User: I have a target and an 80-residue minibinder. How does the starting design sit?

The target, a histidine kinase/HSP90-like ATPase domain-containing protein from Streptosporangiaceae: MTATGDRRWPITSDLAGLRERIQLSATRAGLSGERLDNLLIAANEAAINVLEHGGGSGTVSIWQDDSFLTVDVTDSVGSLKPQDAVRGRPERGASRGFGLWLMSQLCDQLNIHQGPDGSRVRLRMRLHPSGS

The starting binder: MKELSDEEVAELFYEVLKILAPTEDEVDEYLESFRDDPRLMRRFIRVFFRNPREGRREIYEYLRENKSEEERIRILRALE

Backbone model:
């Protein structure tokens, strides 16, 4: 599959540019206000994790289905395990886990998949909140 | 009620990061990452201030220990 435009792109140190691209797609999907800002913060943390702990390279993609807007952030080295997504706030002096905890506070869902191509952090925002 | 200036937001963001993040290296990393985006800094602060399980008491105690009563009231109202 060939990705072009604003659907999938490589992670670089231009985190402001990453946030702008996500904002465009998320706004088109109907996300706004505090929920949009939560997703931008979470995606920023996921990209930092790739740059600092995931081999320094990876990709970001954004897509939606009927229920969710999804941002997928991948590294090429498989640095994360699914259980990393369920940890609480790390203790003082801990070497990792704060960004993942932050993502879990900001997004409706956080999932990690570890596979042959690396690890993938999946951030999901519900598009049609139940009971709204 | 007076909104916090971008400088006040950046200062408070730094202090909130010192409360929440486990190491000084992570504080510096996050501060640098959001340096040009005081709107997201403000959102970060508000996430934890508005949700008791996410550090609201720690932020309140920082303000009580480090700000005058008048300034603390102004800041708390701006975070509401």
């Amino acid at each position: 599959m060939t990705a072009t435009g604003d659907r999938r792109w490589p992670i670089t140190s231009d985190l402001a540019g990453l946030r702008e691209r996500i904002q465009l797609s998320a706004t088109r999907a109907g996300l706004s206000g505090e929920r949009l800002d939560n997703l931008l913060i979470a995606a920023n943390e996921a990209a930092i994790n790739v740059l600092e702990h995931g081999g320094g390279s990876g990709t970001v993609s954004i897509w939606q289905d009927d229920s969710f807007l999804t941002v997928d952030v991948t590294d090429s080295v498989g640095s994360l395990k699914p259980q990393d997504a369920v940890r609480g706030r790390p203790e003082r002096g801990a070497s990792r886990g704060f960004g993942l905890w932050l993502m879990s506070q900001l997004c409706d869902q956080l999932n990690i998949h570890q596979g042959p191509d690396g690890s993938r952090v999946r951030l999901r925002m519900r598009l049609h909140p139940s009971g709204s | 009620m007076k909104e916090l200036s971008d400088e006040e937001v950046a200062e408070l963001f730094y202090e909130v990061l010192k409360i929440l993040a486990p190491t000084e290296d992570e504080v510096d990393e996050y501060l640098e990452s959001f340096r040009d985006d005081p709107r997201l800094m403000r959102r970060f602060i508000r996430v934890f201030f508005r949700n008791p399980r996410e550090g609201r008491r720690e932020i309140y105690e920082y303000l009580r220990e480090n700000k005058s009563e008048e300034e603390r009231i102004r800041i708390l109202r701006a975070l509401e």

Model: The structures and binding outcomes here all come from computational prediction, not measurement. The binder mainly uses its second and third helices. Its Phe34 and Leu40 rest against target Arg19 and Ile41, while its Phe44, Val47 and Phe48 cover a hydrophobic patch of target Phe98, Trp101, Leu102 and Leu106. Binder Arg39 and Arg43 pair with target Asp37 and Glu34, respectively, and the loop after the first helix lies along target Gly93 and Phe98.

User: With that as the baseline, what does E26K+R39K do?

Model: The variant ranks far lower. Binder Glu26, in the second helix, only grazes target Phe98, while Arg39, in the third, forms a salt bridge with target Asp37. Lysine reverses the first charge and keeps the second, but no reliable pose emerges, and the two effects cannot be separated.

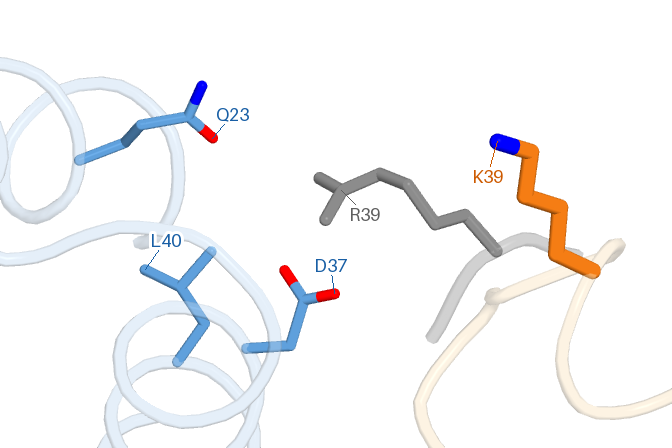
R39K overlaid on the baseline pose near target Gln23, Asp37 and Leu40, with the old side chain gray, the new one orange and target residues blue. Throughout, dashed lines are the polar contacts of just the one model drawn; some don't hold up in repeat predictions, and the text doesn't count them.

User: And E26V+R39A, at the same positions?

Model: It is a poorer predicted binder. Both side chains become small and neutral, and alanine cannot pair with target Asp37. The placement is too uncertain to read new contacts from.

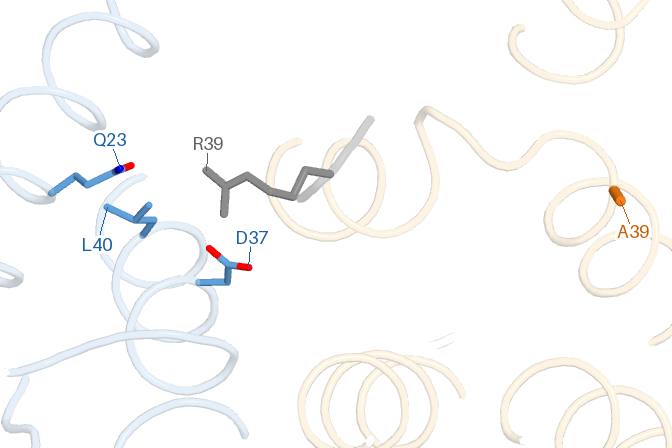
R39A overlaid on the baseline pose, beside target Gln23, Asp37 and Leu40.

User: What about R39E+F48L, both in the third helix?

Model: This pair is computed to be unfavorable. Binder Glu39 has no lasting partner, and Arg43 switches its salt bridge from target Glu34 to Asp37. Where binder Phe48 lies against target Trp101 and Leu102, the smaller leucine only brushes Leu102. Either loss could contribute.

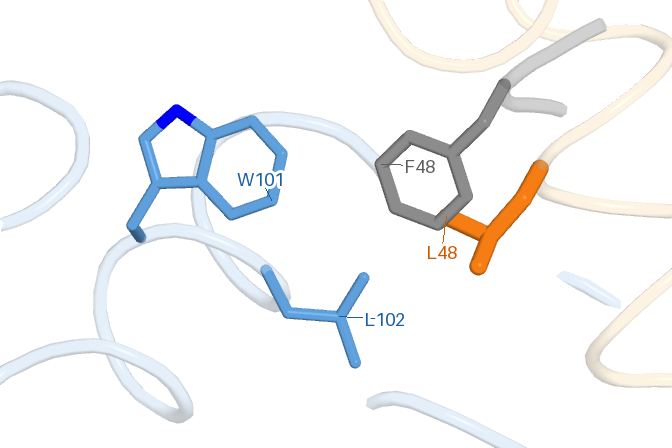
F48L with target Trp101 and Leu102.

User: How does A21L+E54V fare?

Model: It is predicted to be tolerated, ranking about level, so the baseline stays. Leucine in the binder's first loop touches target Phe98 as alanine does. Valine in the fourth helix reaches target Trp101, where glutamate has no steady partner. However, binder Pro22 and Tyr30 slip off Phe98, which may offset that gain.

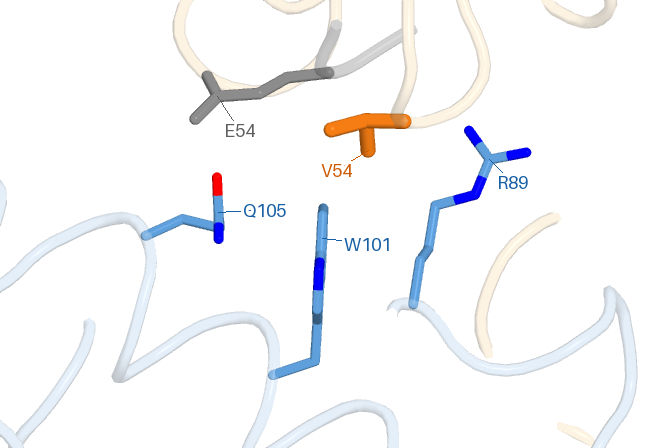
E54V near target Arg89, Trp101 and Gln105.

User: What happens with F34V+E54P?

Model: Expect a weaker binder, with no dependable pose. Binder Phe34, in the second helix, nestles against target Arg19, Ile41 and Asn44, and valine probably cannot fill that space. Proline could also distort the fourth helix, so the cause is unresolved.

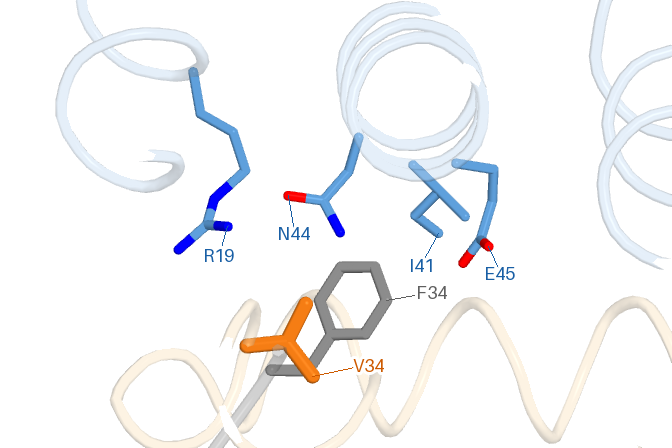
F34V among target Arg19, Ile41, Asn44 and Glu45.

User: And R53E, in the fourth helix?

Model: It ranks higher and becomes the baseline. Neither arginine nor glutamate holds a steady contact there, and the only other shift is binder Pro22 leaving target Ala94. The contacts do not explain the gain, though altered overall charge might.

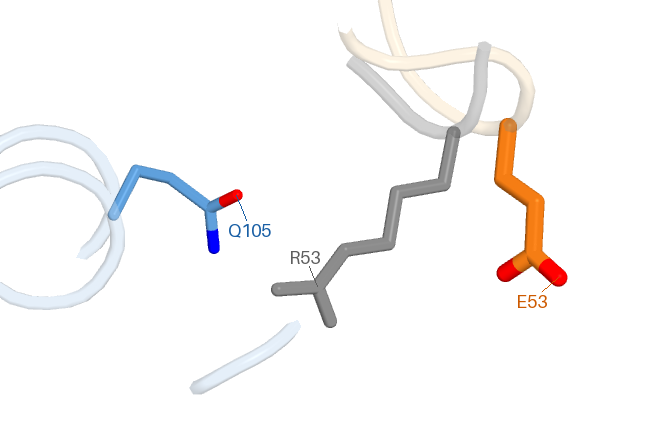
R53E with target Gln105.

User: What does P22S do?

Model: The edit is predicted to be severely damaging. Binder Pro22, in the first loop, touches target Phe98 and makes a backbone hydrogen bond with target Gly93. With serine, the complex has no trustworthy pose. Proline restricts the backbone, so it may hold this loop in a useful shape.

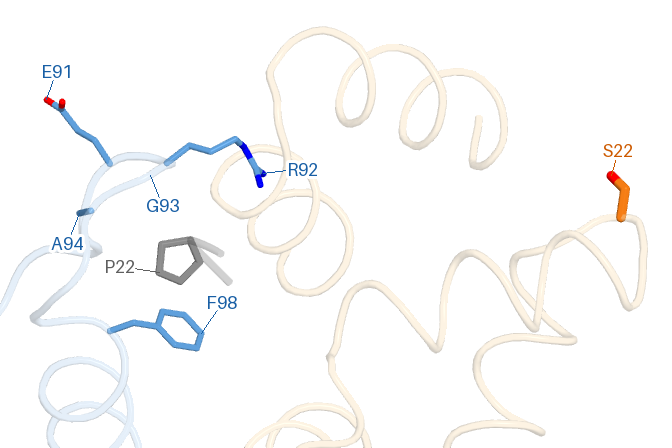
P22S overlaid on the baseline pose, by target Glu91, Arg92, Gly93, Ala94 and Phe98.

User: And E29P, in the second helix?

Model: That variant ranks lower. Binder Glu29 leans on target Ile48, though close to the like charge of target Glu52. Proline removes that charge but gives up Ile48 and only skims Glu52. Binder Pro22 also loses target Gly93 and Phe98, suggesting that a disturbed helix displaces the neighboring loop.

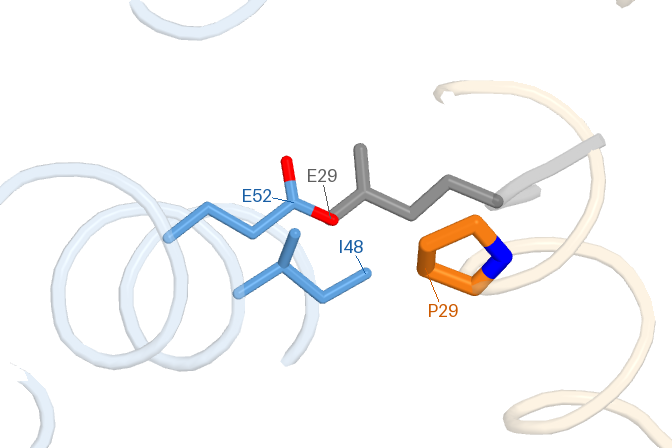
E29P beside target Ile48 and Glu52.

User: How about A21F+S33Y?

Model: It is a much poorer predicted binder. In the baseline, binder Ala21 meets target Phe98, and Ser33, in the second helix, hydrogen-bonds to target Asn44 and, through backbone, to target Arg19. With both rings added, no convincing pose forms. Crowding is plausible, but either edit could cause it.

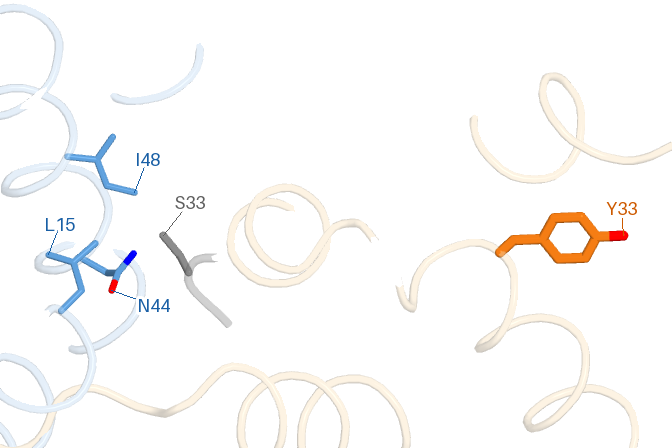
S33Y overlaid on the baseline pose, near target Leu15, Asn44 and Ile48.

User: What about L40W, in the third helix?

Model: It is computed to be unfavorable. The binder's leucine fits against target Arg19, Asp37 and Ile41. Tryptophan keeps Arg19 and reaches the target's own Leu40, but loses Asp37 and Ile41. The pose shifts, taking binder Pro22 and Tyr30 off target Phe98, so the ring seems too bulky.

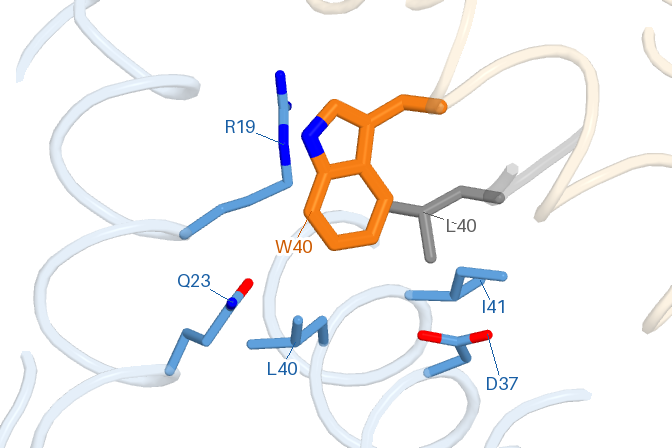
L40W among target Arg19, Gln23, Asp37, Leu40 and Ile41.

User: And R43K+E58Q?

Model: This is expected to be a far weaker binder. Binder Arg43, in the third helix, pairs with target Glu34, hydrogen-bonds to Asn38 and lies along Asp37 and Ile41. Lysine retains only the Asp37 contact, perhaps because it lacks arginine's broad hydrogen-bonding tip. Glutamine in the fourth helix also forfeits Glu58's salt bridge to target Arg89, so both edits may matter.

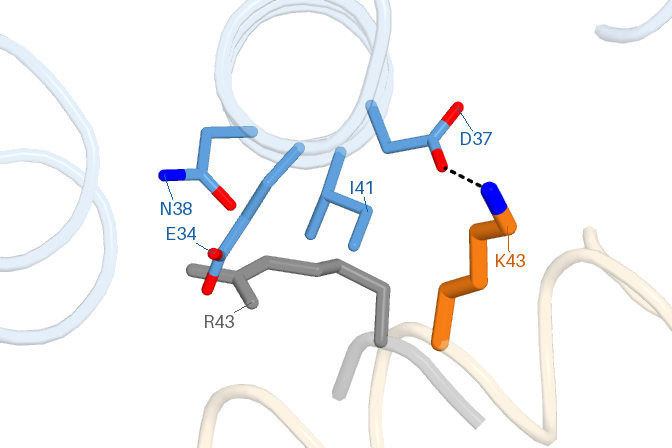
R43K with target Glu34, Asp37, Asn38 and Ile41.

User: What does F44A do?

Model: It ranks far below the baseline. Binder Phe44, in the third helix, spans target Ile41 and Leu102, whereas alanine hardly reaches Ile41. Removing the ring probably leaves a hollow in the hydrophobic center of the interface.

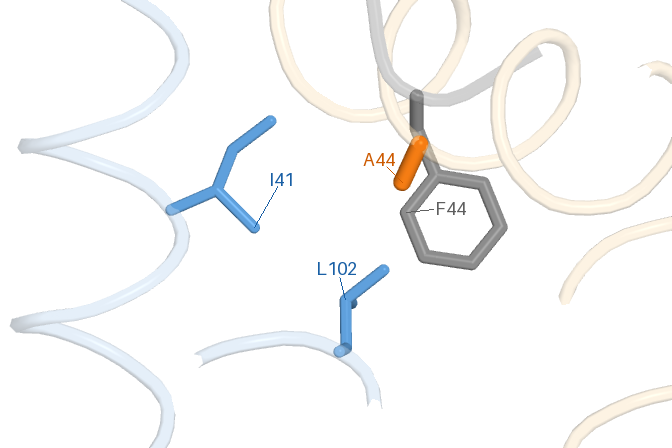
F44A with target Ile41 and Leu102.

User: And R39A by itself?

Model: The edit is predicted to be strongly damaging. The salt bridge to target Asp37 is no longer possible, and the pose becomes unreliable. This isolates binder Arg39 as important, although the variant with glutamate there still docks, so charge pairing may not be the whole reason.

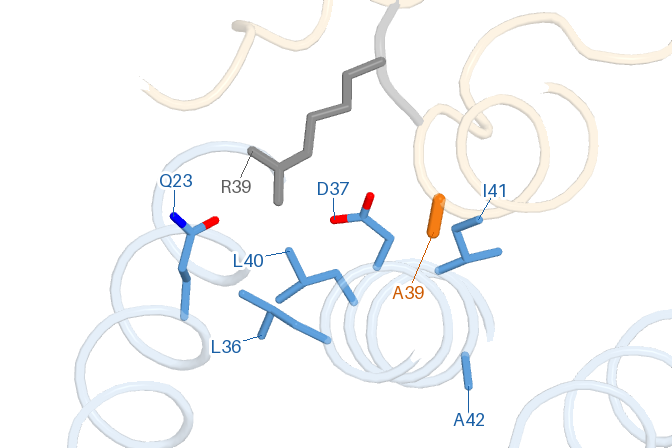
R39A overlaid on the baseline pose, near target Gln23, Leu36, Asp37, Leu40, Ile41 and Ala42.

User: How does L40D+R43Q fare?

Model: It ranks much lower and has no settled pose. Aspartate puts a negative charge where binder Leu40 meets target Ile41 and the acidic Asp37, while glutamine cannot replace Arg43's salt bridge to target Glu34. Both are plausible causes.

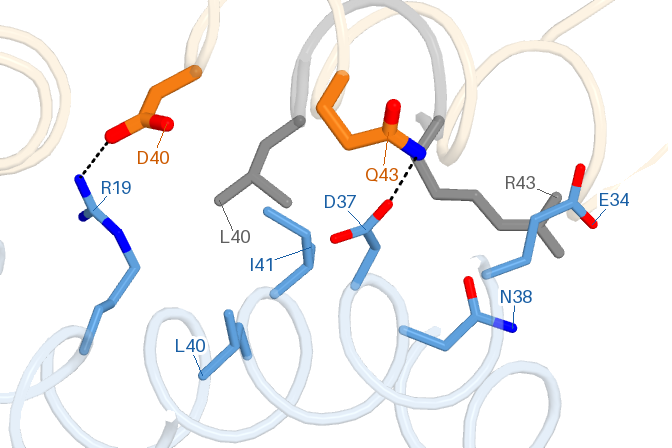
R43Q and L40D among target Arg19, Glu34, Asp37, Asn38, Leu40 and Ile41.

User: What about Y30R+R46K?

Model: This is a better predicted binder, and both edits enter the baseline. Binder Tyr30, in the second helix, hydrogen-bonds to target Glu45 and touches Phe98 and Leu102. Arginine makes a salt bridge with Glu45 instead, its long stem lying against target Ile48 and Phe98. Position 46, in the third helix, has no steady contact either way.

Elsewhere, binder Phe44 gains target Phe98 and Glu58 pairs with target Arg92, while Pro22 loses its Gly93 hydrogen bond and Phe98 contact, and Phe48 leaves target Leu102. The new bridge to Glu45 is an appealing explanation, but neither edit appears alone.

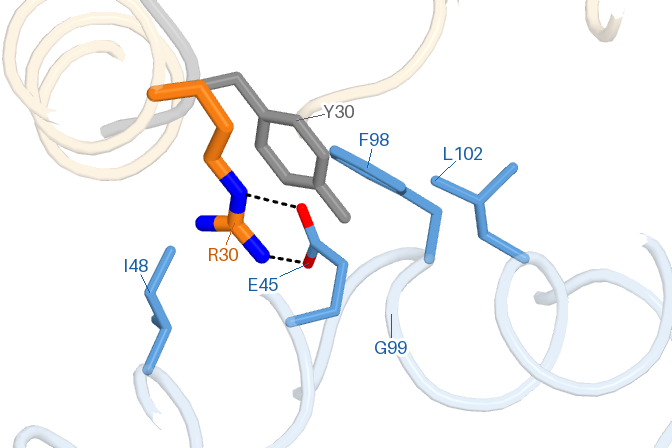
Y30R with target Glu45, Ile48, Phe98, Gly99 and Leu102.

User: And E26K by itself?

Model: It ranks lower. Binder Glu26 now just grazes target Ser95 and Gly97. Lysine forms a salt bridge with target Glu52, and binder Arg30 gains one there too. These contacts look helpful and do not explain the drop: added salt bridges need not improve a prediction.

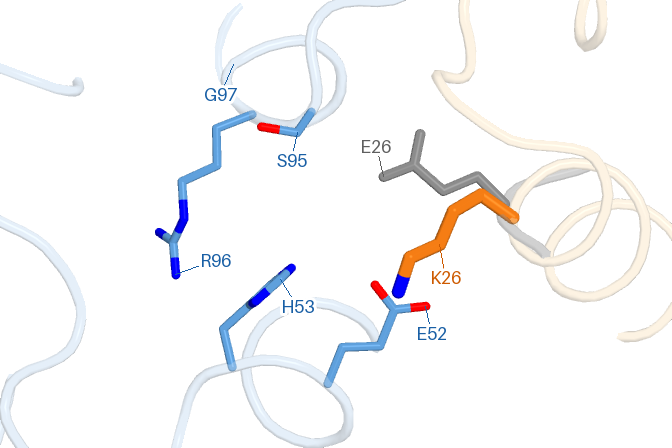
E26K near target Glu52, His53, Ser95, Arg96 and Gly97.

User: What happens with L40H+F44V?

Model: The pair is computed to be highly unfavorable. At binder position 40, histidine keeps target Asp37, Leu40 and Ile41 but loses Arg19. At 44, valine keeps target Ile41 but loses Phe98 and Leu102. That echoes F44A, though the more polar histidine may add to the cost.

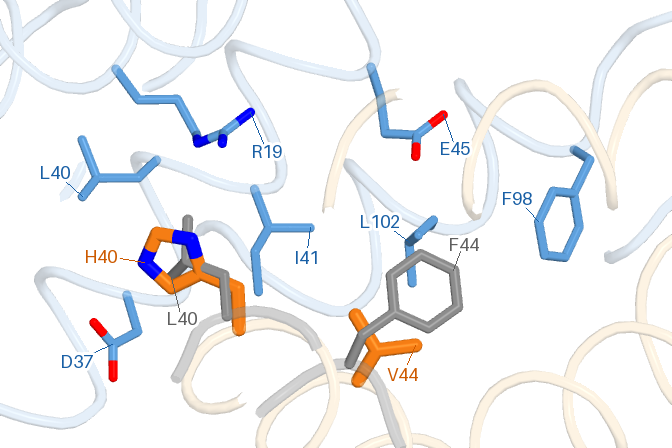
L40H and F44V among target Arg19, Asp37, Leu40, Ile41, Glu45, Phe98 and Leu102.

User: And D37E+P52A?

Model: These edits are predicted to be advantageous and are carried forward. In the loop before the binder's third helix, the longer Glu37 keeps aspartate's salt bridge to target Arg19 and also lies against it. In the loop after that helix, Ala52 reaches target Trp101, where proline has no steady contact. Binder Asn51 gains target Trp101 and Gln105, possibly because the backbone is freer. Neither edit can be credited separately.

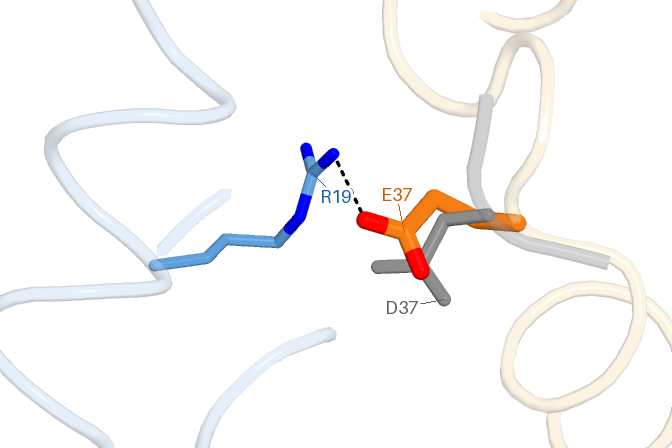
D37E with target Arg19.

User: Which design is best overall?

Model: The one combining Y30R+D37E+R46K+P52A+R53E. It ranks far higher than the start, with a confidently predicted interface.

Its sequence: MKELSDEEVAELFYEVLKILAPTEDEVDERLESFRDEPRLMRRFIKVFFRNAEEGRREIYEYLRENKSEEERIRILRALE

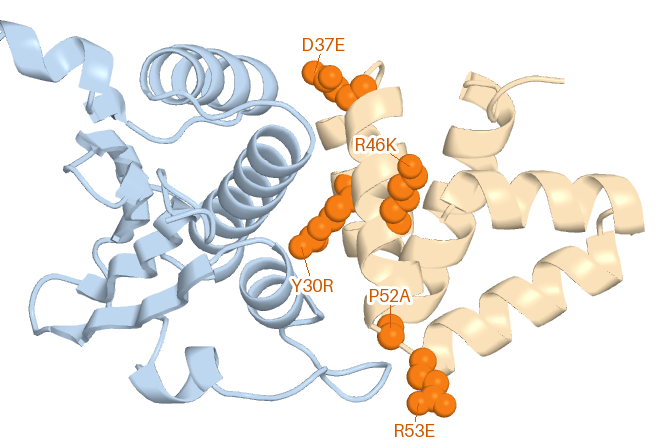
The final complex, with the target pale blue, the binder pale orange and side chains that differ from the start as orange spheres.

User: So what does this target want from a binder?

Model: The predictions favor a well-fitted hydrophobic center. Binder position 44 wants a large ring spanning target Ile41, Phe98 and Leu102, and position 40 suits leucine. Phe34 and Ser33 are worth keeping against target Arg19 and Asn44, though their evidence comes from paired edits.

Around that center, they favor binder arginines at 39, 43 and 30, facing target Asp37, Glu34 and Glu45, and binder glutamate at 37, facing target Arg19. Alanine at 52 accompanies closer coverage of target Trp101. Of these, only Arg39 is tested alone. Single edits also support binder Pro22, Glu26 and Glu53, even though their final contacts say little about why.

The predictions argue against shrinking binder Phe44, enlarging Leu40 to tryptophan, putting proline at 29 or lysine at 26, and assuming that lysine can stand in for the interface arginines.